# Reading nanobody swaps against a DUF1488 family protein

An aromatic phenylalanine on a β-strand is the landmark of this site on the target, a DUF1488 family protein from Pseudomonadota. The binder is a nanobody. All structures and outcomes here come from computation, and none from measurement.

Target sequence: MIEPNQTAFILKVTRPDEAELSGQLVIFYAAITSSEEEALAIVRRAVKADAAVEPTGVRLSQQTASALVLEAGLARAL

Starting nanobody: QVQLQESGGGLVQAGGSLRLSCAASGHTSSIKAMGWFRQAPGKEREFVGAINLLIGLTSYADSVKDRFTISRDNAKNTVYLEMNNLKPEDTAVYYCAANDDNPIFLSTMNPNYYWGQGTQVTVSS

Predicted structure:
């Protein structure tokens, strides 16, 4: 359930690719919450400590978030 | 299955621009990310950049950041690589790749991606 004051923030996660020592994995996560700062915290708790987590400035509408079955307070890879 | 076809390669002078296209056909609805790799003579195939097809966000190799732009046209199942301020070291065969397993697009070679046949880009000094 997404509350009216919540937004789906999109965050970029970058981490080393353990299978390829010189490579990186790039994953975009959605986090539904009321602020970008909270979204960063949600995603940082969900990923390994060696990952870089950066805001993208992109947000999904509540309609799009509902169509993707996103849940508030959870980090989900897109 | 999925087929990828690159086009738009050619000869261009240093400082110039070129736009590559990669058209996807077949079972394209399962494709989550697409991207570009390149291979110069005598070198390993290296990552150039990728785009997440759901949200349209991109990631690039440091060597091309701020010079290359990836965009998409979902209606045509096509992604583009716009290359600006080209340098002789950008000379390579450029390959399109697609990953239908998940939204993650790795920055390293993966034989399980769908691959195009490549298009030659040559940058003269």
């Amino acid at each position: 359930m997404i509350e009216p004051n919540q937004t789906a923030f999109i965050l970029k996660v970058t981490r080393p690719d353990e299978a390829e020592l010189s490579g990186q994995l790039v994953i975009f996560y959605a986090a539904i919450t009321s602020s970008e700062e909270e979204a960063l915290a949600i995603v940082r708790r969900a990923v390994k400590a060696d990952a870089a987590v950066e805001p993208t400035g992109v947000r999904l509408s509540q309609q799009t978030a509902s169509a993707l079955v996103l849940e508030a307070g959870l980090a989900r890879a897109l | 299955q999925v087929q990828l076809q690159e086009s738009g390669g050619g000869l261009v002078q240093a400082g110039g621009s070129l736009r590559l296209s990669c058209a996807a056909s077949g079972h394209t609805s399962s494709i989550k990310a697409m991207g570009w790799f390149r291979q110069a003579p005598g070198k390993e195939r290296e990552f150039v950049g990728a785009i997440n097809l759901l949200i349209g966000l991109t990631s690039y190799a440091d060597s091309v950041k701020d010079r290359f732009t990836i965009s998409r046209d979902n209606a045509k199942n096509t992604v583009y690589l716009e290359m600006n301020n080209l340098k002789p070291e950008d000379t390579a065969v450029y390959y399109c790749a697609a990953n239908d397993d998940n939204p993650i697009f790795l920055s390293t070679m993966n034989p399980n991606y769908y691959w195009g046949q490549g298009t030659q880009v040559t940058v003269s000094s």

Residues are numbered sequentially along each chain, not by an antibody scheme. In the starting model, the nanobody's CDR2 loop gathers Asn52, Ile55 and Leu57 around target Phe28. Its CDR3 loop lies along the target strand from Gln24 to Ile27 and also reaches the target's last residue, Leu78. Each variant makes one or two swaps in the current lead, the best nanobody so far, and is compared with it.

## Asn52→Asp / Leu106→Pro

What do an acid in CDR2 and a proline in CDR3 do together?

Result: A large predicted loss, with no reliable pose. Asn52 packed on target Phe28 and hydrogen-bonded to the Leu78 backbone, while Leu106 packed on target Leu25. Aspartate puts a charge beside an aromatic ring, and proline removes a backbone NH. Either could be responsible.

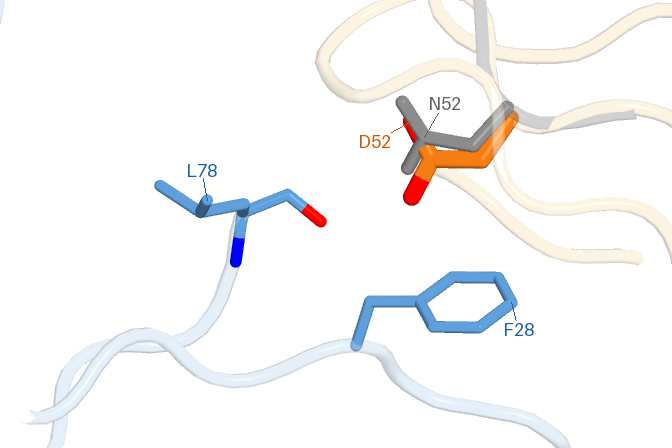
Asn52→Asp on the earlier pose near Phe28 and Leu78, with the old side chain gray, the new one orange and target residues blue. Here and below, any dashes link polar atoms that lie close in one sampled model; the text follows the consensus of the predictions, so the two can differ.

## Ile55→Val / Asn102→Leu

How does a smaller branched residue in CDR2 fare alongside a new hydrophobic one in CDR3?

Result: Predicted binding is greatly improved, and this becomes the current lead. Val55 keeps target Phe28 and adds Ile10. Leu102 packs on target Leu78, where Asn102 had no steady partner. Nanobody Ile104 trades target Ile27 for packing and a backbone hydrogen bond with Leu78. Pro103 moves from Leu78 to Ala77, and Asn52 loses its hydrogen bond. Better nonpolar burial is a plausible cause, but the swaps cannot be credited separately.

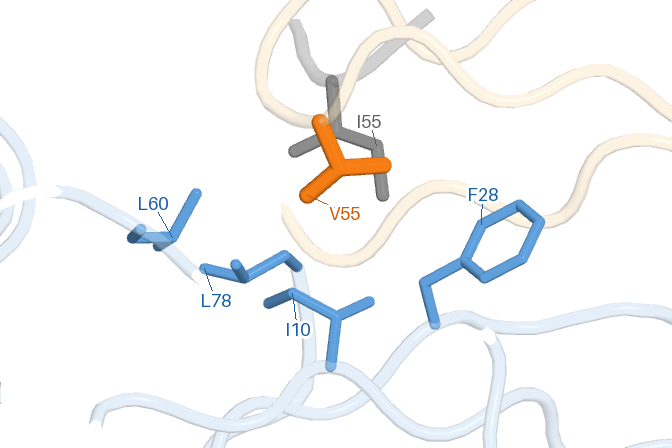
Ile55→Val with target Ile10, Phe28, Leu60 and Leu78.

## Pro103→Gly

What happens when this CDR3 proline becomes flexible?

Result: Predicted binding is reduced. Pro103 packed on target Ala77, whereas glycine only grazes Val26. The pose shifts: nanobody Leu57 and Ile104 find new contacts, but Val55 leaves target Ile10 and Phe28, and Leu102 leaves Leu78. The proline ring may help hold the loop in register.

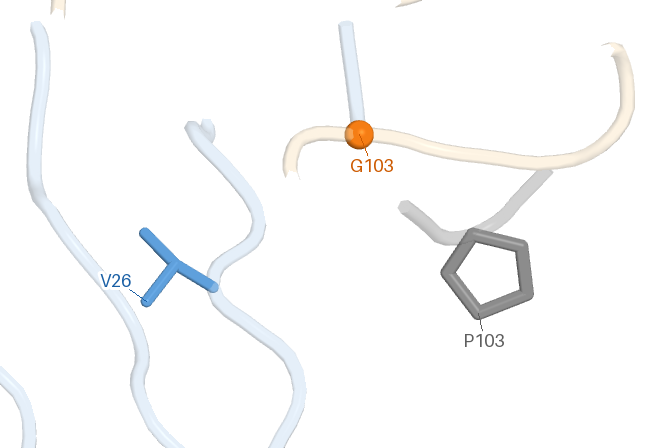
Pro103→Gly near target Val26, with the old binder laid onto the new pose.

## Val55→Gly

Can CDR2 do without a side chain here?

Result: The predicted loss is large, and no dependable pose emerges. Val55 bridged target Ile10 and Phe28. Glycine has nothing to pack against them and probably loosens the loop as well.

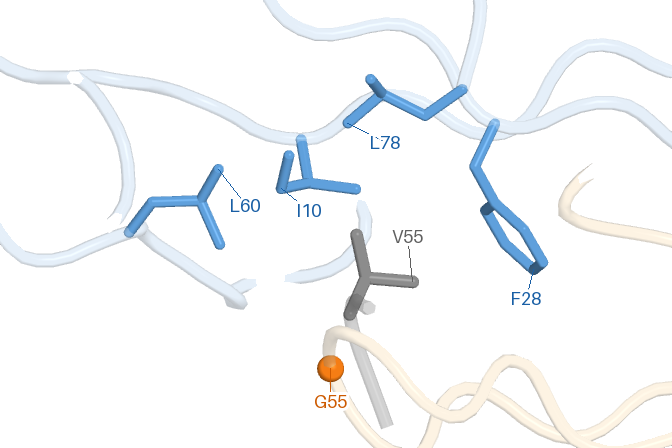
Val55→Gly on the earlier pose, with target Ile10, Phe28, Leu60 and Leu78.

## Val55→Met

What about a longer hydrophobic side chain at the same position?

Result: Predicted binding falls sharply, again without a trustworthy pose. Methionine is nonpolar, but longer and more flexible than valine. Since isoleucine and valine both dock, the patch at target Ile10 and Phe28 seems to suit a compact, β-branched shape.

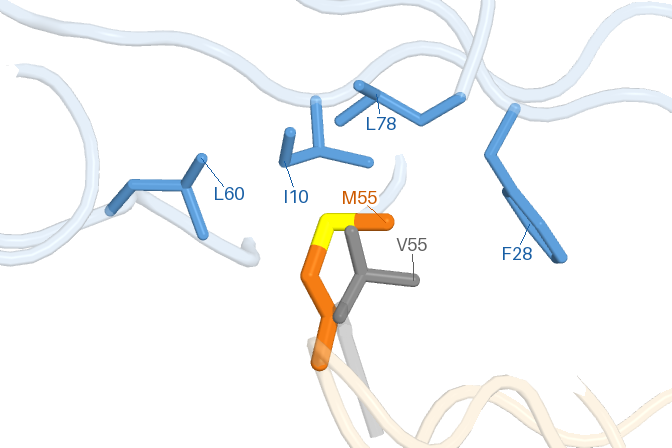
Val55→Met on the earlier pose, with target Ile10, Phe28, Leu60 and Leu78.

## Pro103→Met

How does methionine compare with proline in CDR3?

Result: A predicted loss. Met103 packs on target Leu25 and Ile27 in place of Ala77, and the pose shifts. Asn52 regains its hydrogen bond and other contacts appear, but Val55 loses target Ile10 and Phe28, and Ile104 loses its backbone bond to Leu78. Both replacements for Pro103 displace Val55, suggesting that proline's rigidity helps position the whole nanobody.

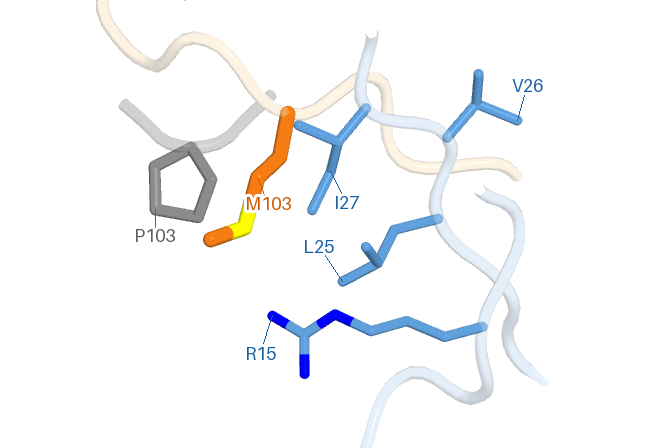
Pro103→Met with target Arg15, Leu25, Val26 and Ile27, the old binder laid onto the new pose.

## Leu54→Val / Leu57→Trp

What follows from shrinking one CDR2 leucine and enlarging another?

Result: Predicted binding is much reduced, and the model finds no convincing pose. Leu54 touched Leu68 on a target helix, and Leu57 lay against target Phe28, Thr56 and Val58. Valine may fall short or tryptophan may crowd its neighbors, and this pair cannot tell us which.

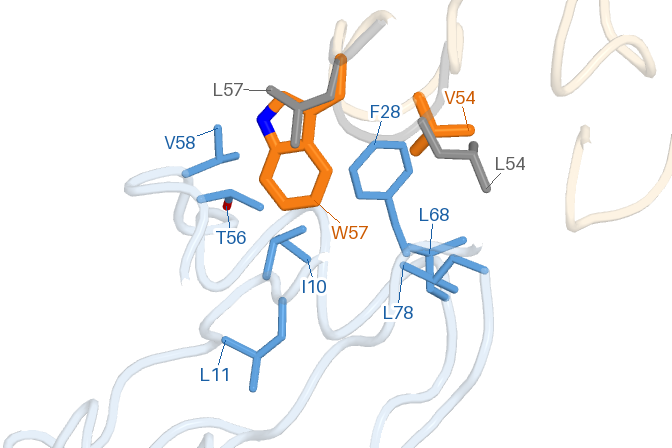
Leu54→Val / Leu57→Trp on the earlier pose, with target residues including Phe28, Thr56, Val58 and Leu68.

## Leu57→Tyr

How does a tyrosine fare at this CDR2 position?

Result: The outcome is a predicted loss. Tyr57 keeps target Phe28 but exchanges Thr56 and Val58 for Lys12 and Val26. In the shifted pose, nanobody Ser107 gains a hydrogen bond to target Glu20, but Asn52 and Leu106 both leave Phe28, and Leu106 loses its backbone bond to Val26. The ring may fit poorly where leucine sat.

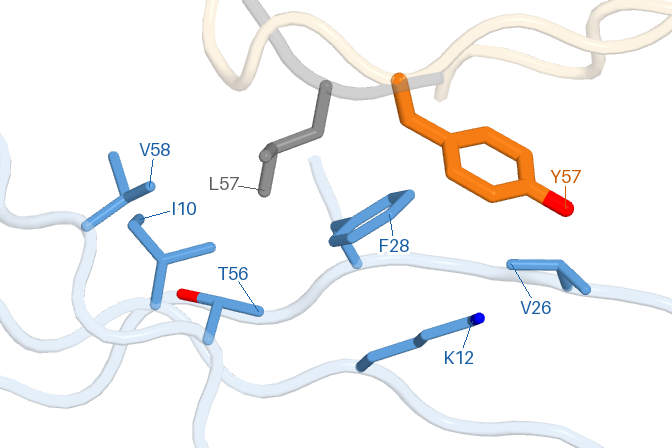
Leu57→Tyr with target Ile10, Lys12, Val26, Phe28, Thr56 and Val58.

## Leu54→Ile / Phe105→Pro

What do a leucine isomer in CDR2 and another proline in CDR3 bring?

Result: A predicted gain, and both swaps pass into the current lead. Leu54 packed on target Leu68, while Ile54 only brushes Leu60, Leu68 and Leu78. Pro105 packs on target Leu25 and Ile27, just as phenylalanine did. These contacts do not explain the gain. Proline may steady the loop, but neither swap is tested alone.

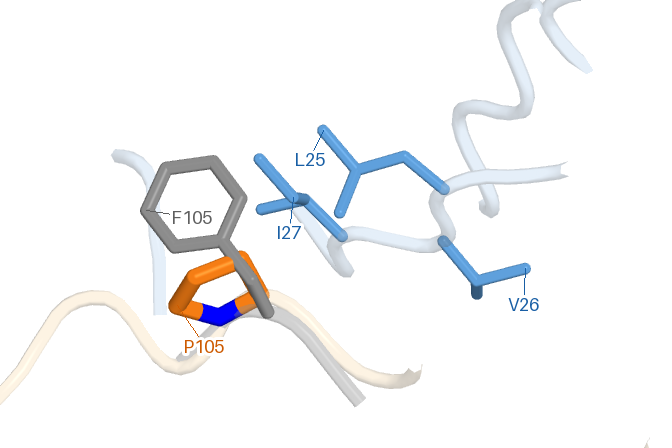
Phe105→Pro with target Leu25, Val26 and Ile27.

## Pro103→Gly, with Pro105 present

Does glycine here behave differently with a proline two residues along?

Result: Predicted binding is again reduced. Pro103 packed on target Ala77 and Leu78, which glycine scarcely reaches. Asn52 recovers its hydrogen bond, but CDR3 loses three: Ile104 to target Leu78, Leu106 to Val26 and Ser107 to Gln24. This fits the idea that Pro103 shapes the loop for backbone pairing.

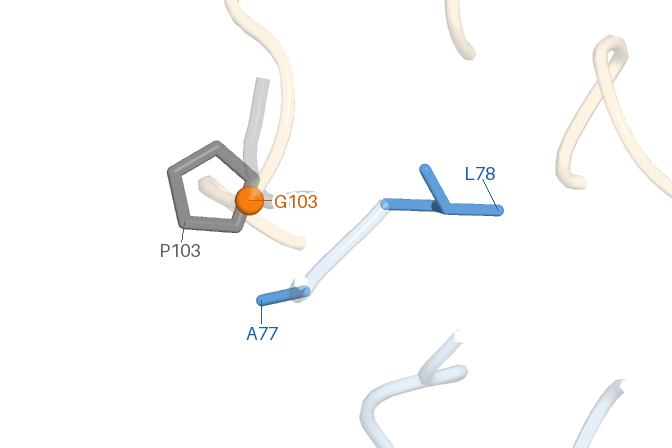
Pro103→Gly with target Ala77 and Leu78.

## Leu57→Gln / Ile104→Tyr

What if two aliphatic residues, one in each loop, take on polar groups?

Result: A large predicted loss, with no credible pose. Leu57 packed on target Phe28, Thr56 and Val58, and Ile104 both packed and backbone-bonded with Leu78. Glutamine may be too polar for its patch, or tyrosine too bulky to preserve the pairing. Their effects cannot be separated.

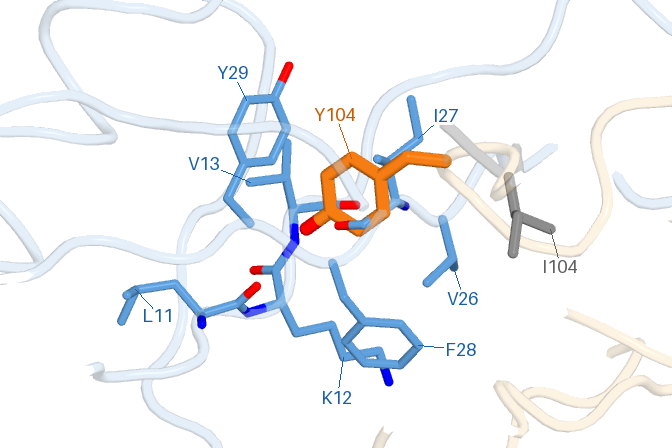
Ile104→Tyr on the earlier pose, with target residues including Val13, Ile27, Phe28 and Tyr29.

## Ser107→Gly

What is the effect of removing this CDR3 hydroxyl?

Result: Predicted binding is improved, making this the current lead. Ser107 hydrogen-bonded to the backbone of target Gln24, whereas Gly107 only skims Glu20, Ser22, Gln24 and Leu25. The contacts alone do not account for the gain. Glycine may allow a more comfortable backbone turn that is worth more than the lost bond.

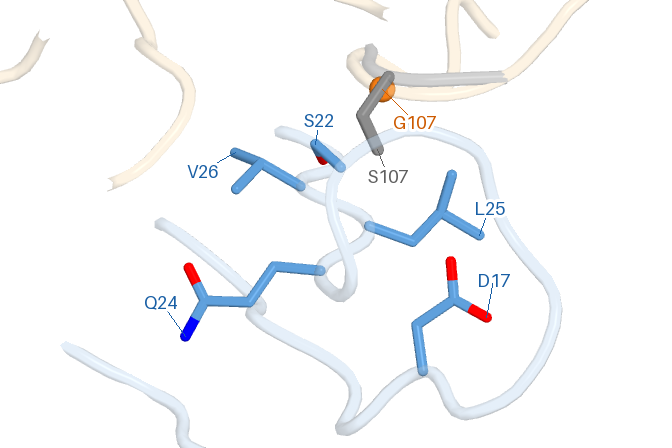
Ser107→Gly with target Asp17, Ser22, Gln24, Leu25 and Val26.

## Asn52→Asp / Gly107→Ser

How does aspartate in CDR2 fare when the CDR3 serine returns?

Result: Predicted binding drops steeply, and the pose becomes uncertain. Asn52 packed on target Phe28, and Gly107 lay lightly against the region around Gln24. The previous lead docked with Ser107 and differs from this variant only at position 52, which implicates aspartate. Its charge is probably costly beside the Phe28 ring.

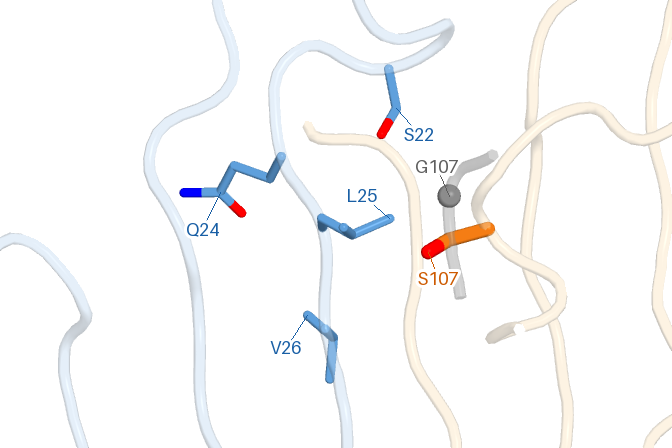
Gly107→Ser on the earlier pose, with target Ser22, Gln24, Leu25 and Val26.

## Asn52→Asp / Pro105→Gly

What if that aspartate is paired with a more flexible CDR3?

Result: Another large predicted loss, with no settled pose. Asn52 rested on target Phe28, and Pro105 on Leu25 and Ile27. Glycine removes a packing ring and could contribute, but aspartate is the stronger suspect because every variant carrying it lacks a reliable pose.

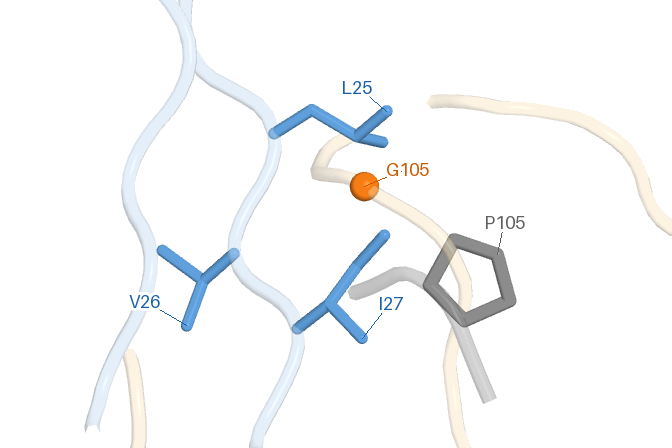
Pro105→Gly on the earlier pose, with target Leu25, Val26 and Ile27.

## Leu57→Phe

How does an aromatic ring without a hydroxyl do at this position?

Result: Predicted binding is greatly reduced. Phe57 touches the same target residues as leucine, Phe28, Thr56 and Val58, and the only contact lost is nanobody Pro103 on target Leu78. That hardly explains so large a drop. Together with the tyrosine variant, it suggests that a flat ring suits this spot less well than leucine's branched tip.

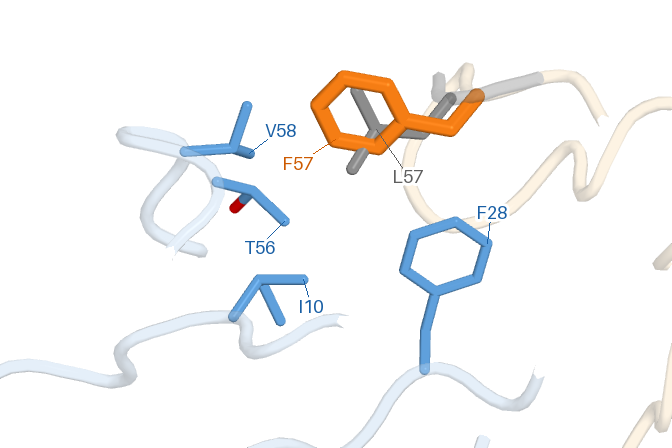
Leu57→Phe with target Ile10, Phe28, Thr56 and Val58.

## Pro105→Gly / Thr108→Val

What happens when CDR3 gives up a ring and a hydroxyl together?

Result: Predicted binding is essentially unchanged, and the current lead stays. Gly105 makes only glancing contact with target Leu25 to Ile27, where proline packed. Val108 keeps target Leu25 but lacks threonine's hydrogen bond to Glu20, and Pro103 loses Leu78. Either both swaps are mild or they offset each other. The tolerance of Gly105 here adds to the suspicion of Asp52.

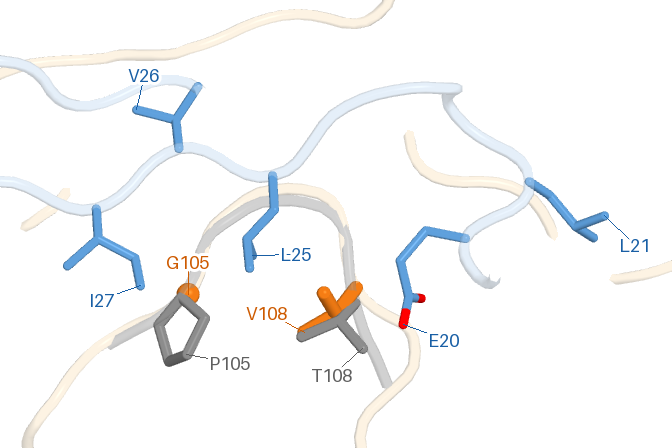
Pro105→Gly / Thr108→Val with target Glu20, Leu21, Leu25, Val26 and Ile27.

## Leu106→Tyr

What does an aromatic side chain do at this CDR3 position?

Result: The predicted loss is large. Tyr106 keeps leucine's backbone hydrogen bond with target Val26 and adds packing on Val26 and Phe28. The contacts therefore offer no explanation, although the ring may crowd a region that CDR2 already occupies. More contact need not mean better predicted binding.

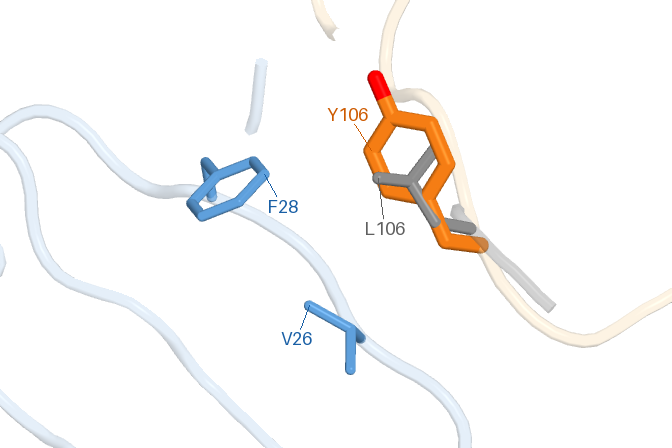
Leu106→Tyr with target Val26 and Phe28.

## What this target wants from a binder

The best design overall carries Leu54→Ile / Ile55→Val / Asn102→Leu / Phe105→Pro / Ser107→Gly. Its predicted binding is much improved over the start, and its interface is modelled with confidence.

Final nanobody: QVQLQESGGGLVQAGGSLRLSCAASGHTSSIKAMGWFRQAPGKEREFVGAINLIVGLTSYADSVKDRFTISRDNAKNTVYLEMNNLKPEDTAVYYCAANDDLPIPLGTMNPNYYWGQGTQVTVSS

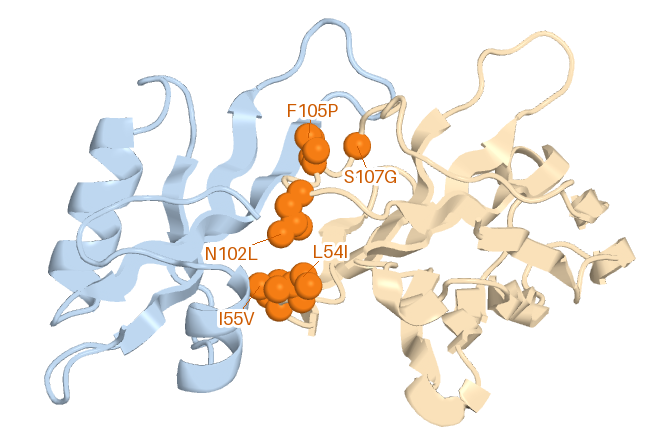
The whole final complex, with the target pale blue, the binder pale orange and side chains that differ from the start as orange spheres.

The predictions favor a close, uncharged fit around target Phe28. In the nanobody's CDR2, that means neutral asparagine at 52, a compact β-branched residue at 55 reaching target Ile10, and leucine at 57 against target Thr56 and Val58. Ser59 adds contact with target Val26.

In CDR3, they favor nonpolar packing on the target's end: Leu102 and Ile104 on Leu78, with a rigid Pro103 on Ala77 and Leu78. Backbone hydrogen bonds from Ile104 to target Leu78 and from Leu106 to target Val26 secure the loop, and glycine is preferred to serine at 107. Pro105 covers target Leu25 and Ile27, and Thr108 bonds to target Glu20, though these two tolerate being swapped together.

The predictions argue against aspartate at 52, glycine or methionine at 55 and 103, and aromatic rings at 57 and 106, even when the new side chain appears to touch more of the target.